Side-chain swaps in a minibinder against nicotinic acid mononucleotide adenyltransferase

A tryptophan on a beta strand, offering its broad indole ring to a partner, was the most distinctive residue of this site on nicotinic acid mononucleotide adenyltransferase from Flavobacteriaceae. All structures and binding effects described here were predicted by computer, and none was measured in a laboratory.

Target sequence: MKNLILIFAMLFTATLMAQNDKPLLEKEGDMVKATYYHDNGEIAQIGFYKDGKVHGKWKAYNLSGKKIAMGQYENGKKIGKWFFWTEDGTLNEVDYNDSRIVNVTKWKNSNPVVINK

Starting minibinder, 94 residues: SIEALRSMIREAKRTLRSLKAEDAGDSDDSDDSYEEVDDRELRGLFRDGSPAGLRFIRRLARRGRGNRRSRRRSISILFQALQQLNVLLFDAED

This is the structural model for those sequences.
């Protein structure tokens, strides 16, 4: 339950609207590639639009350039397996069907300790 | 190549589940070390889908059945491998 709320918070529409969201748009065939930037100039998101809707592969990155989300859209809806990384290093695998969550699998790095001799 | 990546992911996940289940039965709050592996090295090992990648995962599985320290080392490296495998598969799929 709590993990689903965090995953929904990574839906990037409302959160990204609070920033400078003048993306770089590049036509690629019948799609438009969009690159969104953080205020520090690093890439925040890369993805595609088709017919004005999110489509294809999308990736999101934190301020340090680490990937925090990746997955696919079809006609504006999340499809297939999505990957979300939280700050504690946890990987959340979320299976979608038309943006509805079908399954969630959490993979934790359960032993992130300093290497001893 | 895509099928090789999927096979490696399945094996890594299966192994992780098995080793983590055994580790959970060990109720110790251990300060066991983990080993960081270079992401570029892992990507290079898996990128071409060669048998070397699957052999590496299977070797980690065998070592992880040794003792608690080896088990926890294998869990750490397999988790890192799984992350790189997921990215490689995602990028390779159309």
């Amino acid at each position: 339950m709590k993990n689903l709320i965090l995953i929904f918070a990574m839906l990037f529409t409302a959160t990204l609207m609070a920033q400078n969201d003048k993306p770089l748009l590049e036509k690629e065939g019948d799609m438009v590639k969009a690159t969104y930037y953080h205020d520090n100039g690093e890439i925040a998101q890369i993805g595609f639009y088709k017919d004005g809707k999110v489509h294809g592969k999308w990736k999101a990155y934190n301020l340090s350039g680490k990937k925090i989300a990746m997955g696919q859209y079809e006609n504006g809806k999340k499809i297939g397996k999505w990957f979300f990384w939280t700050e504690d290093g946890t990987l959340n695998e979320v299976d979608y069907n038309d943006s509805r969550i079908v399954n969630v699998t959490k993979w934790k790095n359960s032993n992130p300790v300093v290497i001893n001799k | 190549s895509i099928e090789a990546l999927r096979s490696m992911i399945r094996e890594a996940k299966r192994t992780l589940r098995s080793l983590k289940a055994e580790d959970a039965g060990d109720s110790d709050d251990s300060d066991d070390s983990y080993e960081e592996v270079d992401d570029r090295e892992l990507r290079g090992l898996f990128r071409d889908g060669s048998p070397a990648g699957l052999r590496f995962i299977r070797r980690l599985a065998r070592r992880g059945r040794g003792n608690r320290r080896s088990r926890r080392r294998s869990i750490s490296i397999l988790f890192q491998a799984l992350q790189q495998l997921n990215v490689l598969l995602f990028d390779a799929e159309d």

In the starting model, the target's Trp107 was surrounded by Lys13, Leu16 and Arg17 from binder helix 1 and by Phe79 and Leu82 from helix 4. Helix 4 continued across the target's Trp85, Phe83 and Met70 and ended beside its Lys57 and Lys59. At each step, a script made one or more swaps in the parent, meaning the best design so far.

Step 1 made E93D in the binder's tail and was predicted to impair binding. Both glutamate and the shorter aspartate formed a backbone hydrogen bond with the target's Lys57, and the binder's Asp94 even gained a salt bridge to that lysine. These contacts did not explain the setback, and the swap was dropped.

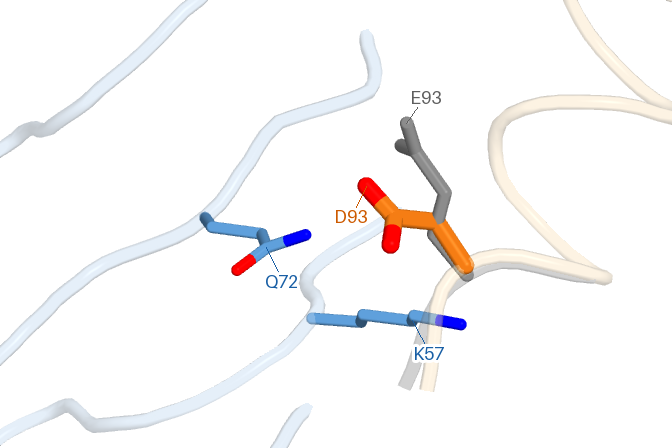
E93D beside the target's Lys57 and Gln72, with the old side chain in gray, the new one in orange and target residues in blue. Each close-up shows one of several predicted models, with close polar atoms joined by dashes; the description keeps to bonds found in a majority of the models.

Step 2, R17Q in helix 1, scored level with the parent. Glutamine lay against the target's Trp107 as arginine had, suggesting that this contact did not need a positive charge. Elsewhere, binder Lys13 was no longer close to the like-charged target Lys81, while binder Tyr34 lost touch with target Pro112 and Val113. The parent stayed.

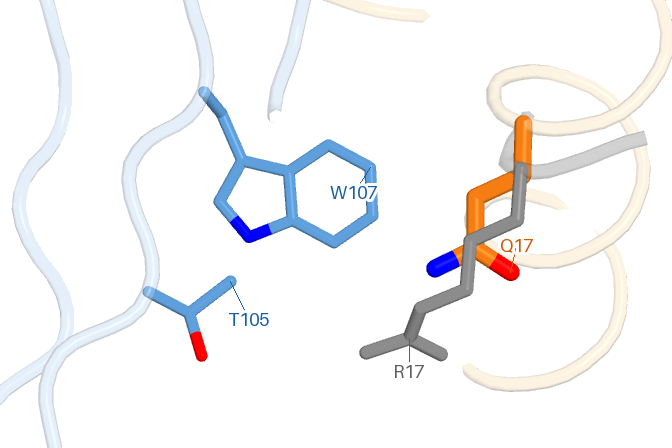
R17Q with the target's Thr105 and Trp107.

Step 3 combined R17Q with E22I and G25A, all in helix 1, and left predicted binding about the same. Gln17 again rested on the target's Trp107, and binder Tyr34 again lost target Val113. Positions 22 and 25 had no lasting contact before or after, so their added nonpolar surface apparently went unused. None of the swaps was kept.

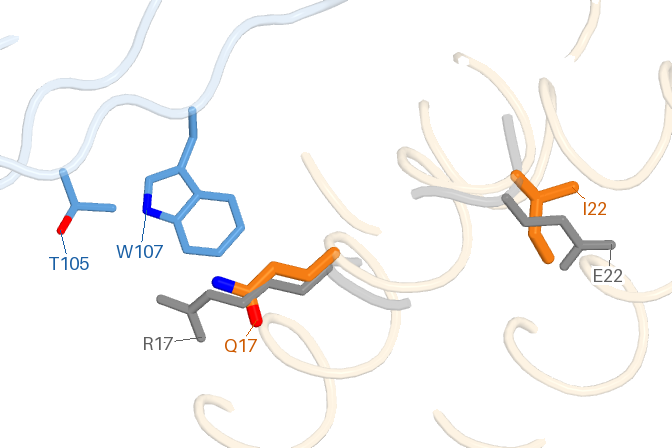
R17Q and E22I, shown with the target's Thr105 and Trp107.

Step 4 introduced N86A in helix 4 and was predicted to improve binding. Both residues sat against the target's Phe83. Burying an amide without hydrogen-bond partners is costly, so alanine's methyl group probably suited the aromatic ring better. Although binder Tyr34 lost its contact with target Val113, this variant became the parent.

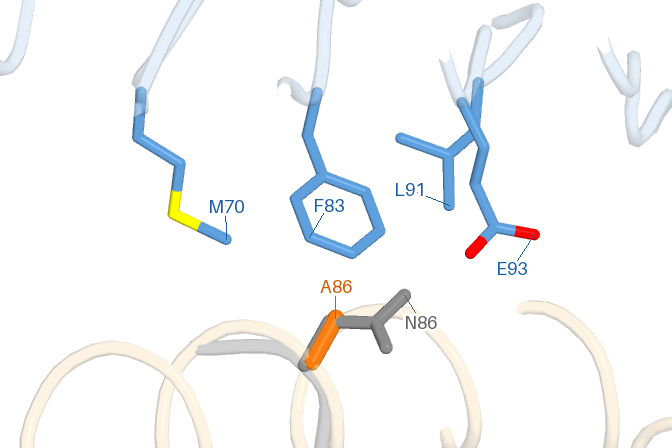
N86A among the target's Met70, Phe83, Leu91 and Glu93.

Step 5 put R72T, L82R and V87K into helix 4, and the variant scored far below the parent. Arg72 had made no regular contact, but Leu82 had leaned on the target's Trp107, and Val87 on its Lys67, Met70 and Trp85. The variant could not be placed reliably, leaving its contacts unknown. Positive charges in two largely nonpolar patches, one beside a lysine, were a plausible cause, though neither was tested alone. All three swaps were discarded.

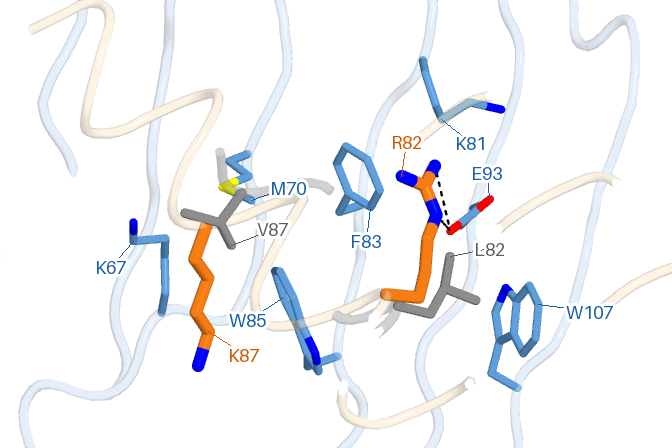
L82R and V87K with target residues including Lys67, Met70, Trp85 and Trp107.

Step 6, with K20R, R73K and D94F, underperformed in silico. In helix 1, Arg20 preserved the lysine's hydrogen bond to the backbone of target Lys108, while position 73 in helix 4 stayed out of the interface. In the tail, Asp94 had only grazed the target's Lys57 and Gln72, whereas phenylalanine settled against Gln72. Losing an acid near target lysines may have hurt, but the effects could not be separated. The parent was retained.

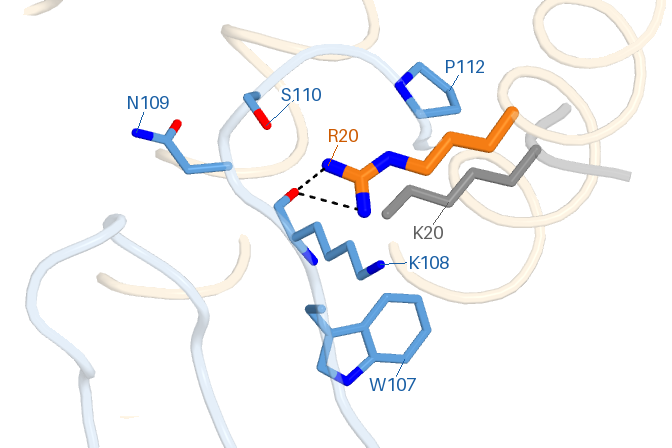
K20R near the target's Trp107, Lys108, Asn109, Ser110 and Pro112.

Step 7 made K13R, E35S and Q83E, with little effect on predicted binding. Like the lysine, Arg13 touched the target's Trp107 and formed a salt bridge with the target's Glu93, close to its Lys81. In helix 4, Glu83 kept glutamine's hydrogen bond to target Trp85, as either side chain can accept one from an indole. Loop position 35 lost a faint contact with target Ile115, and binder Leu82 gained one with target Leu91. The swaps were not carried forward.

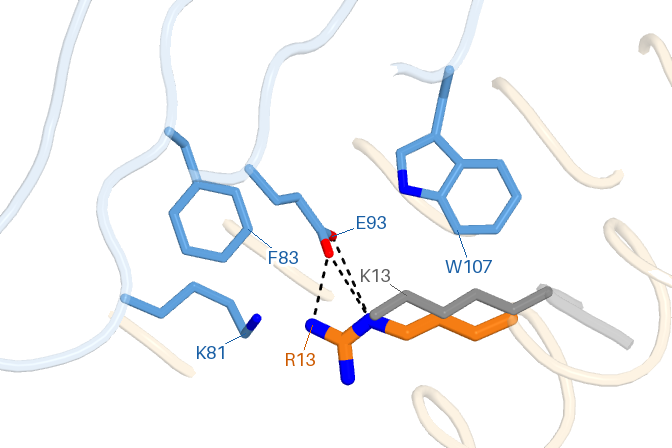
K13R with the target's Lys81, Phe83, Glu93 and Trp107.

Step 8 brought together K20R, A92K and E93P and scored about the same as the parent, which stayed. Arg20 held the hydrogen bond to the backbone of target Lys108 and also lay against that residue. At the end of helix 4, Lys92 made a backbone hydrogen bond to target Lys57, which alanine had merely brushed. However, binder Asp91 lost its own bond to Lys57, and Pro93 gave up glutamate's light touch there. Gains and losses may have cancelled.

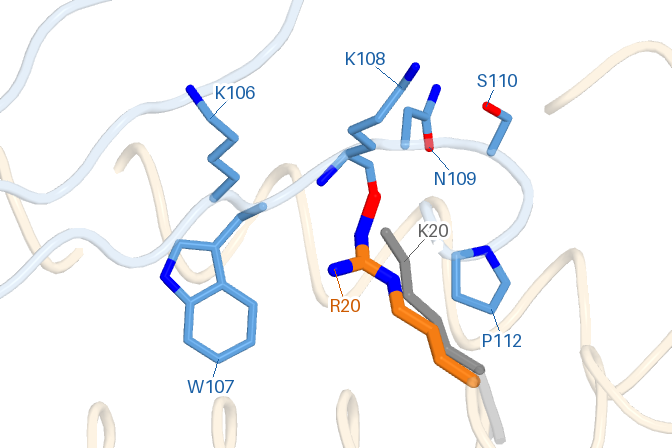
K20R alongside the target's Lys106 through Ser110 and Pro112.

Step 9, D91E in helix 4, was predicted to destabilize the complex. Aspartate had made both a backbone hydrogen bond to the target's Lys57 and a salt bridge to its Lys59. Glutamate kept only the hydrogen bond. Since the charge was unchanged, the extra methylene probably carried the carboxylate out of position. Asp91 was kept.

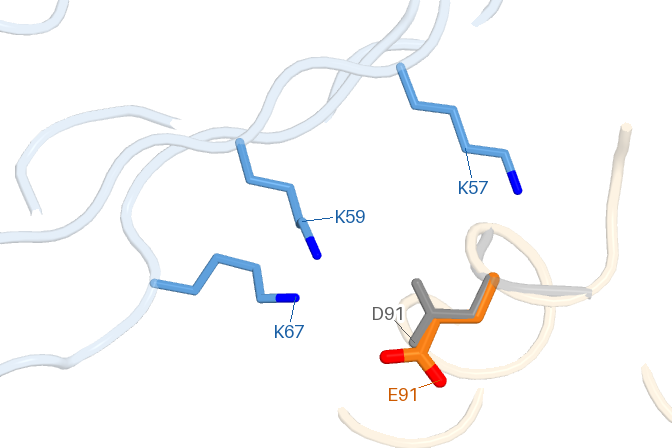
D91E with the target's Lys57, Lys59 and Lys67.

Step 10 made K13I, L16N and Y34M and was predicted to diminish binding sharply. In the parent, Lys13 and Leu16 both touched target Trp107, Lys13 paired with target Glu93, and the loop residue Tyr34 rested on target Pro112. No dependable bound arrangement emerged, and the variant was rejected. Isoleucine cannot form a salt bridge and asparagine is a polar substitute for leucine, so helix 1 may have lost its hold, although Y34M could have contributed.

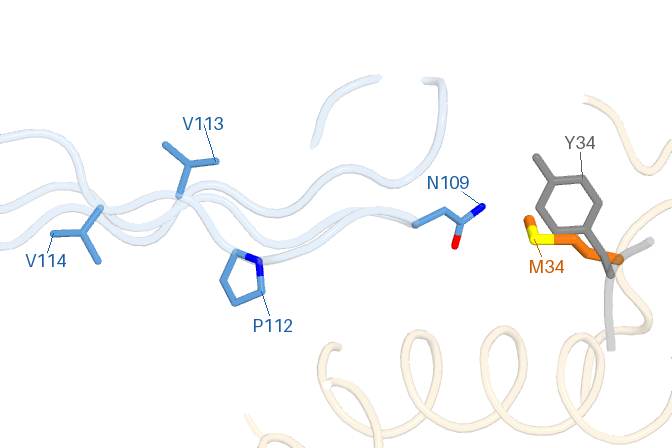
Y34M near the target's Asn109, Pro112, Val113 and Val114.

Step 11, carrying L16V, L82D and Q83E, underperformed the parent by a wide margin in silico. Both leucines had flanked the target's Trp107, and Gln83 had bonded to its Trp85, but where the variant sat was uncertain. Because Q83E had been tolerated in step 7, suspicion fell on the shorter side chain at 16 and the charge at 82, which would be costly to bury against an indole. The parent stood.

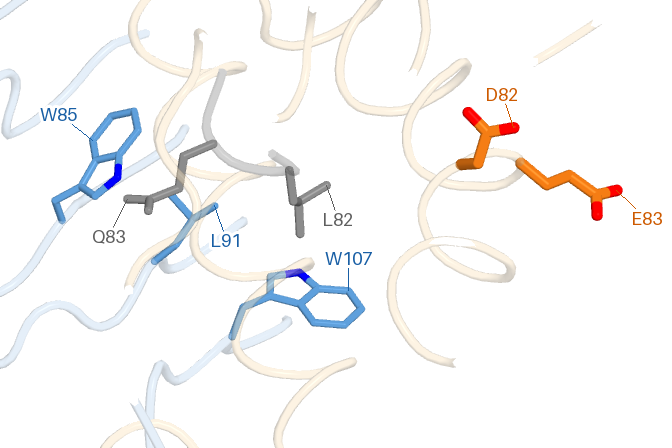
Q83E and L82D, with the variant overlaid on the parent's pose, beside the target's Trp85, Leu91 and Trp107.

Step 12 placed E35W in a binder loop and made no appreciable difference to predicted binding. Glutamate had just skimmed the target's Ile115, and tryptophan found no consistent partner. A large hydrophobic group seemingly offered nothing without a surface to settle on, and it was not adopted.

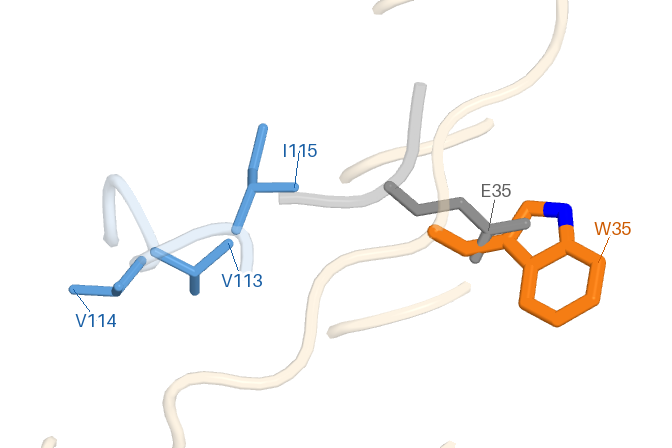
E35W with the target's Val113, Val114 and Ile115.

Step 13, R73Q in helix 4, matched the parent in silico. Neither side chain engaged the target persistently, which probably explained why removing the charge mattered so little. Arg73 remained.

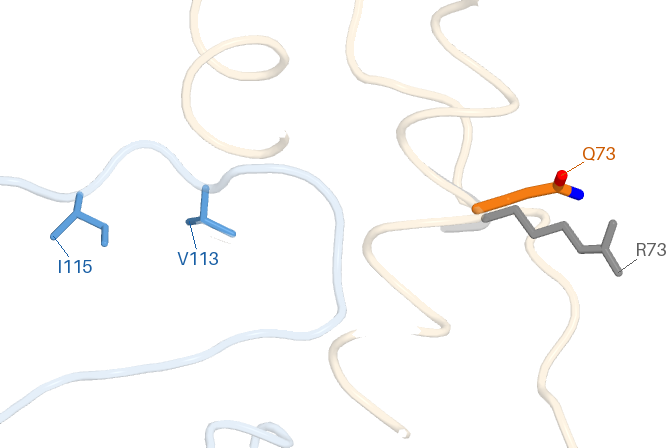
R73Q, shown with the target's Val113 and Ile115.

Step 14 made T15A, K20Q and R63E and was predicted to boost binding. Lys20 had bonded to the backbone of target Lys108. Gln20 reached the backbones of both Lys108 and Ser110 and also nestled against Pro112. An amide can both donate and accept hydrogen bonds, which suits an exposed loop backbone. Position 15 in helix 1 and position 63 in helix 3 remained outside the interface. The new contacts offered a plausible explanation, but no swap was isolated, and all three passed into the new parent.

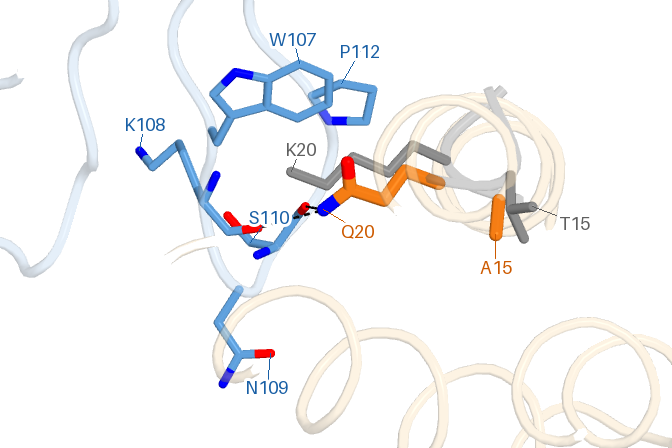
K20Q and T15A with the target's Trp107, Lys108, Ser110 and Pro112.

Step 15, combining Q20R, F90Y and E93S, scored below this parent. Arg20 only brushed the target loop to which glutamine had bonded. In helix 4, Tyr90 kept phenylalanine's contacts with target Lys57, Lys59, Met70 and Gly71 and added hydrogen bonds to the backbones of Trp58 and Gly71. Ser93 preserved the tail's backbone bond to Lys57. Yet the binder shifted, its Asp91 lost the salt bridge to target Lys59, and its Tyr34 left target Asn109. The added bonds apparently did not repay these losses, and the variant was set aside.

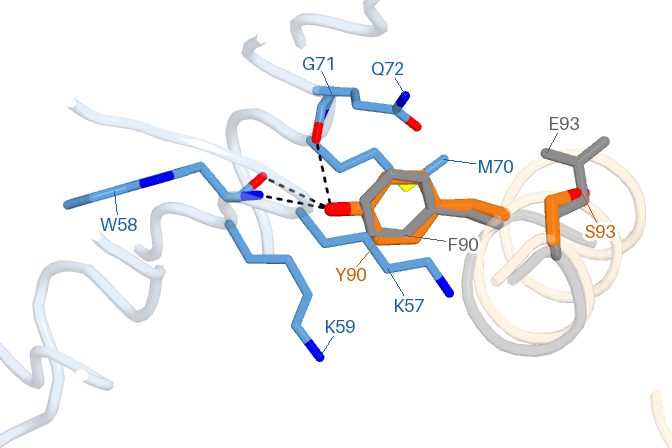
F90Y and E93S with the target's Lys57 through Lys59 and Met70 through Gln72.

Step 16 introduced K13V, V87M and E93A and was predicted to destabilize the complex severely. The model gave no trustworthy placement, so only the old contacts offered clues. Valine could not replace Lys13's salt bridge to target Glu93, and methionine may have crowded the space Val87 filled among target Lys67, Met70 and Trp85. The binder's own Glu93 had bonded to target Lys57 through backbone, which alanine could in principle still do. The parent was unchanged.

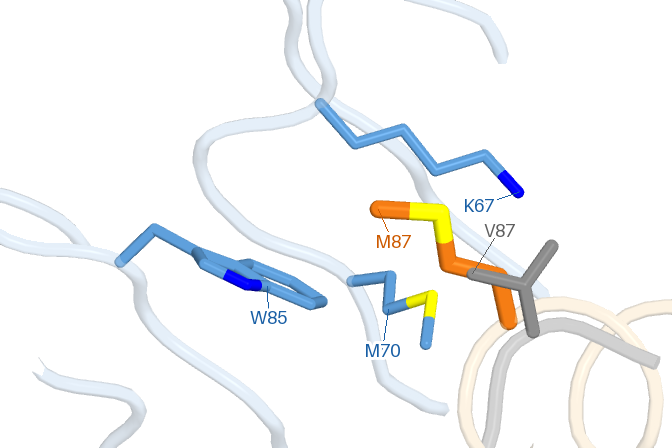
V87M with the target's Lys67, Met70 and Trp85.

Step 17, A24M in helix 1, scored on a par with the parent. Alanine's glancing contact with target Asn111 gave way to equally light ones with Pro112 and Val114, while binder Gln20 stopped resting on Pro112. The longer side chain seemed only to rearrange the rim of the interface and was not kept.

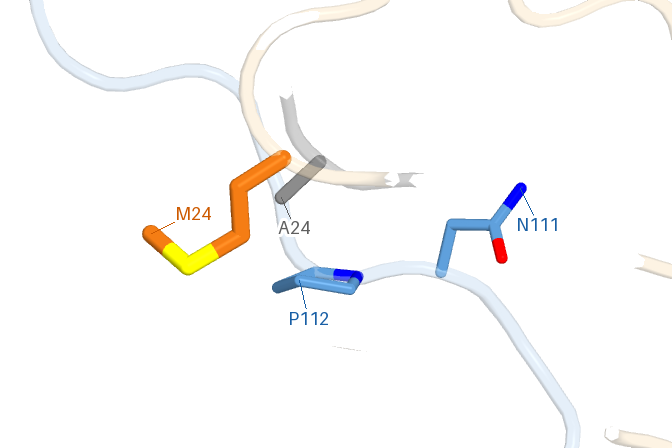
A24M beside the target's Asn111 and Pro112.

The best design overall came from step 14. It carried T15A, K20Q, R63E and N86A and scored far above the starting design.

Final sequence: SIEALRSMIREAKRALRSLQAEDAGDSDDSDDSYEEVDDRELRGLFRDGSPAGLRFIRRLAREGRGNRRSRRRSISILFQALQQLAVLLFDAED

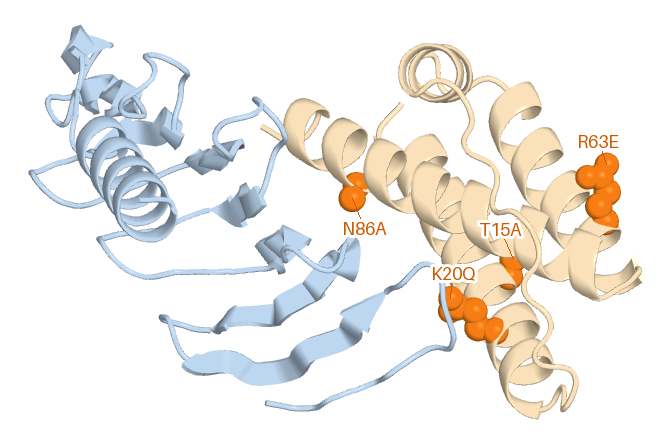
The whole final complex, with the target in pale blue, the binder in pale orange and side chains that differ from the start as orange spheres.

For this target, the predictions favored a nonpolar collar around Trp107, built from binder Leu16, Phe79 and Leu82, with a long positive side chain at 13 to pair with the target's Glu93. Position 17 accepted arginine or glutamine. Along helix 4, they favored a hydrogen-bond acceptor at 83 for target Trp85, a small nonpolar residue at 86 against target Phe83, valine at 87 and phenylalanine at 90 over target Met70, and aspartate at 91 for target Lys59. Glutamine at 20 fitted the backbone of the target's loop, though its predicted benefit was seen only alongside other swaps.

The predictions most strongly disfavored combinations that removed the charge at binder position 13, put polar or charged groups at 16, 82 or 87, or enlarged Val87. They also argued against lengthening the binder's acid at 91 or shortening the one at 93, and showed no gain from extra bulk at the peripheral positions 24 and 35.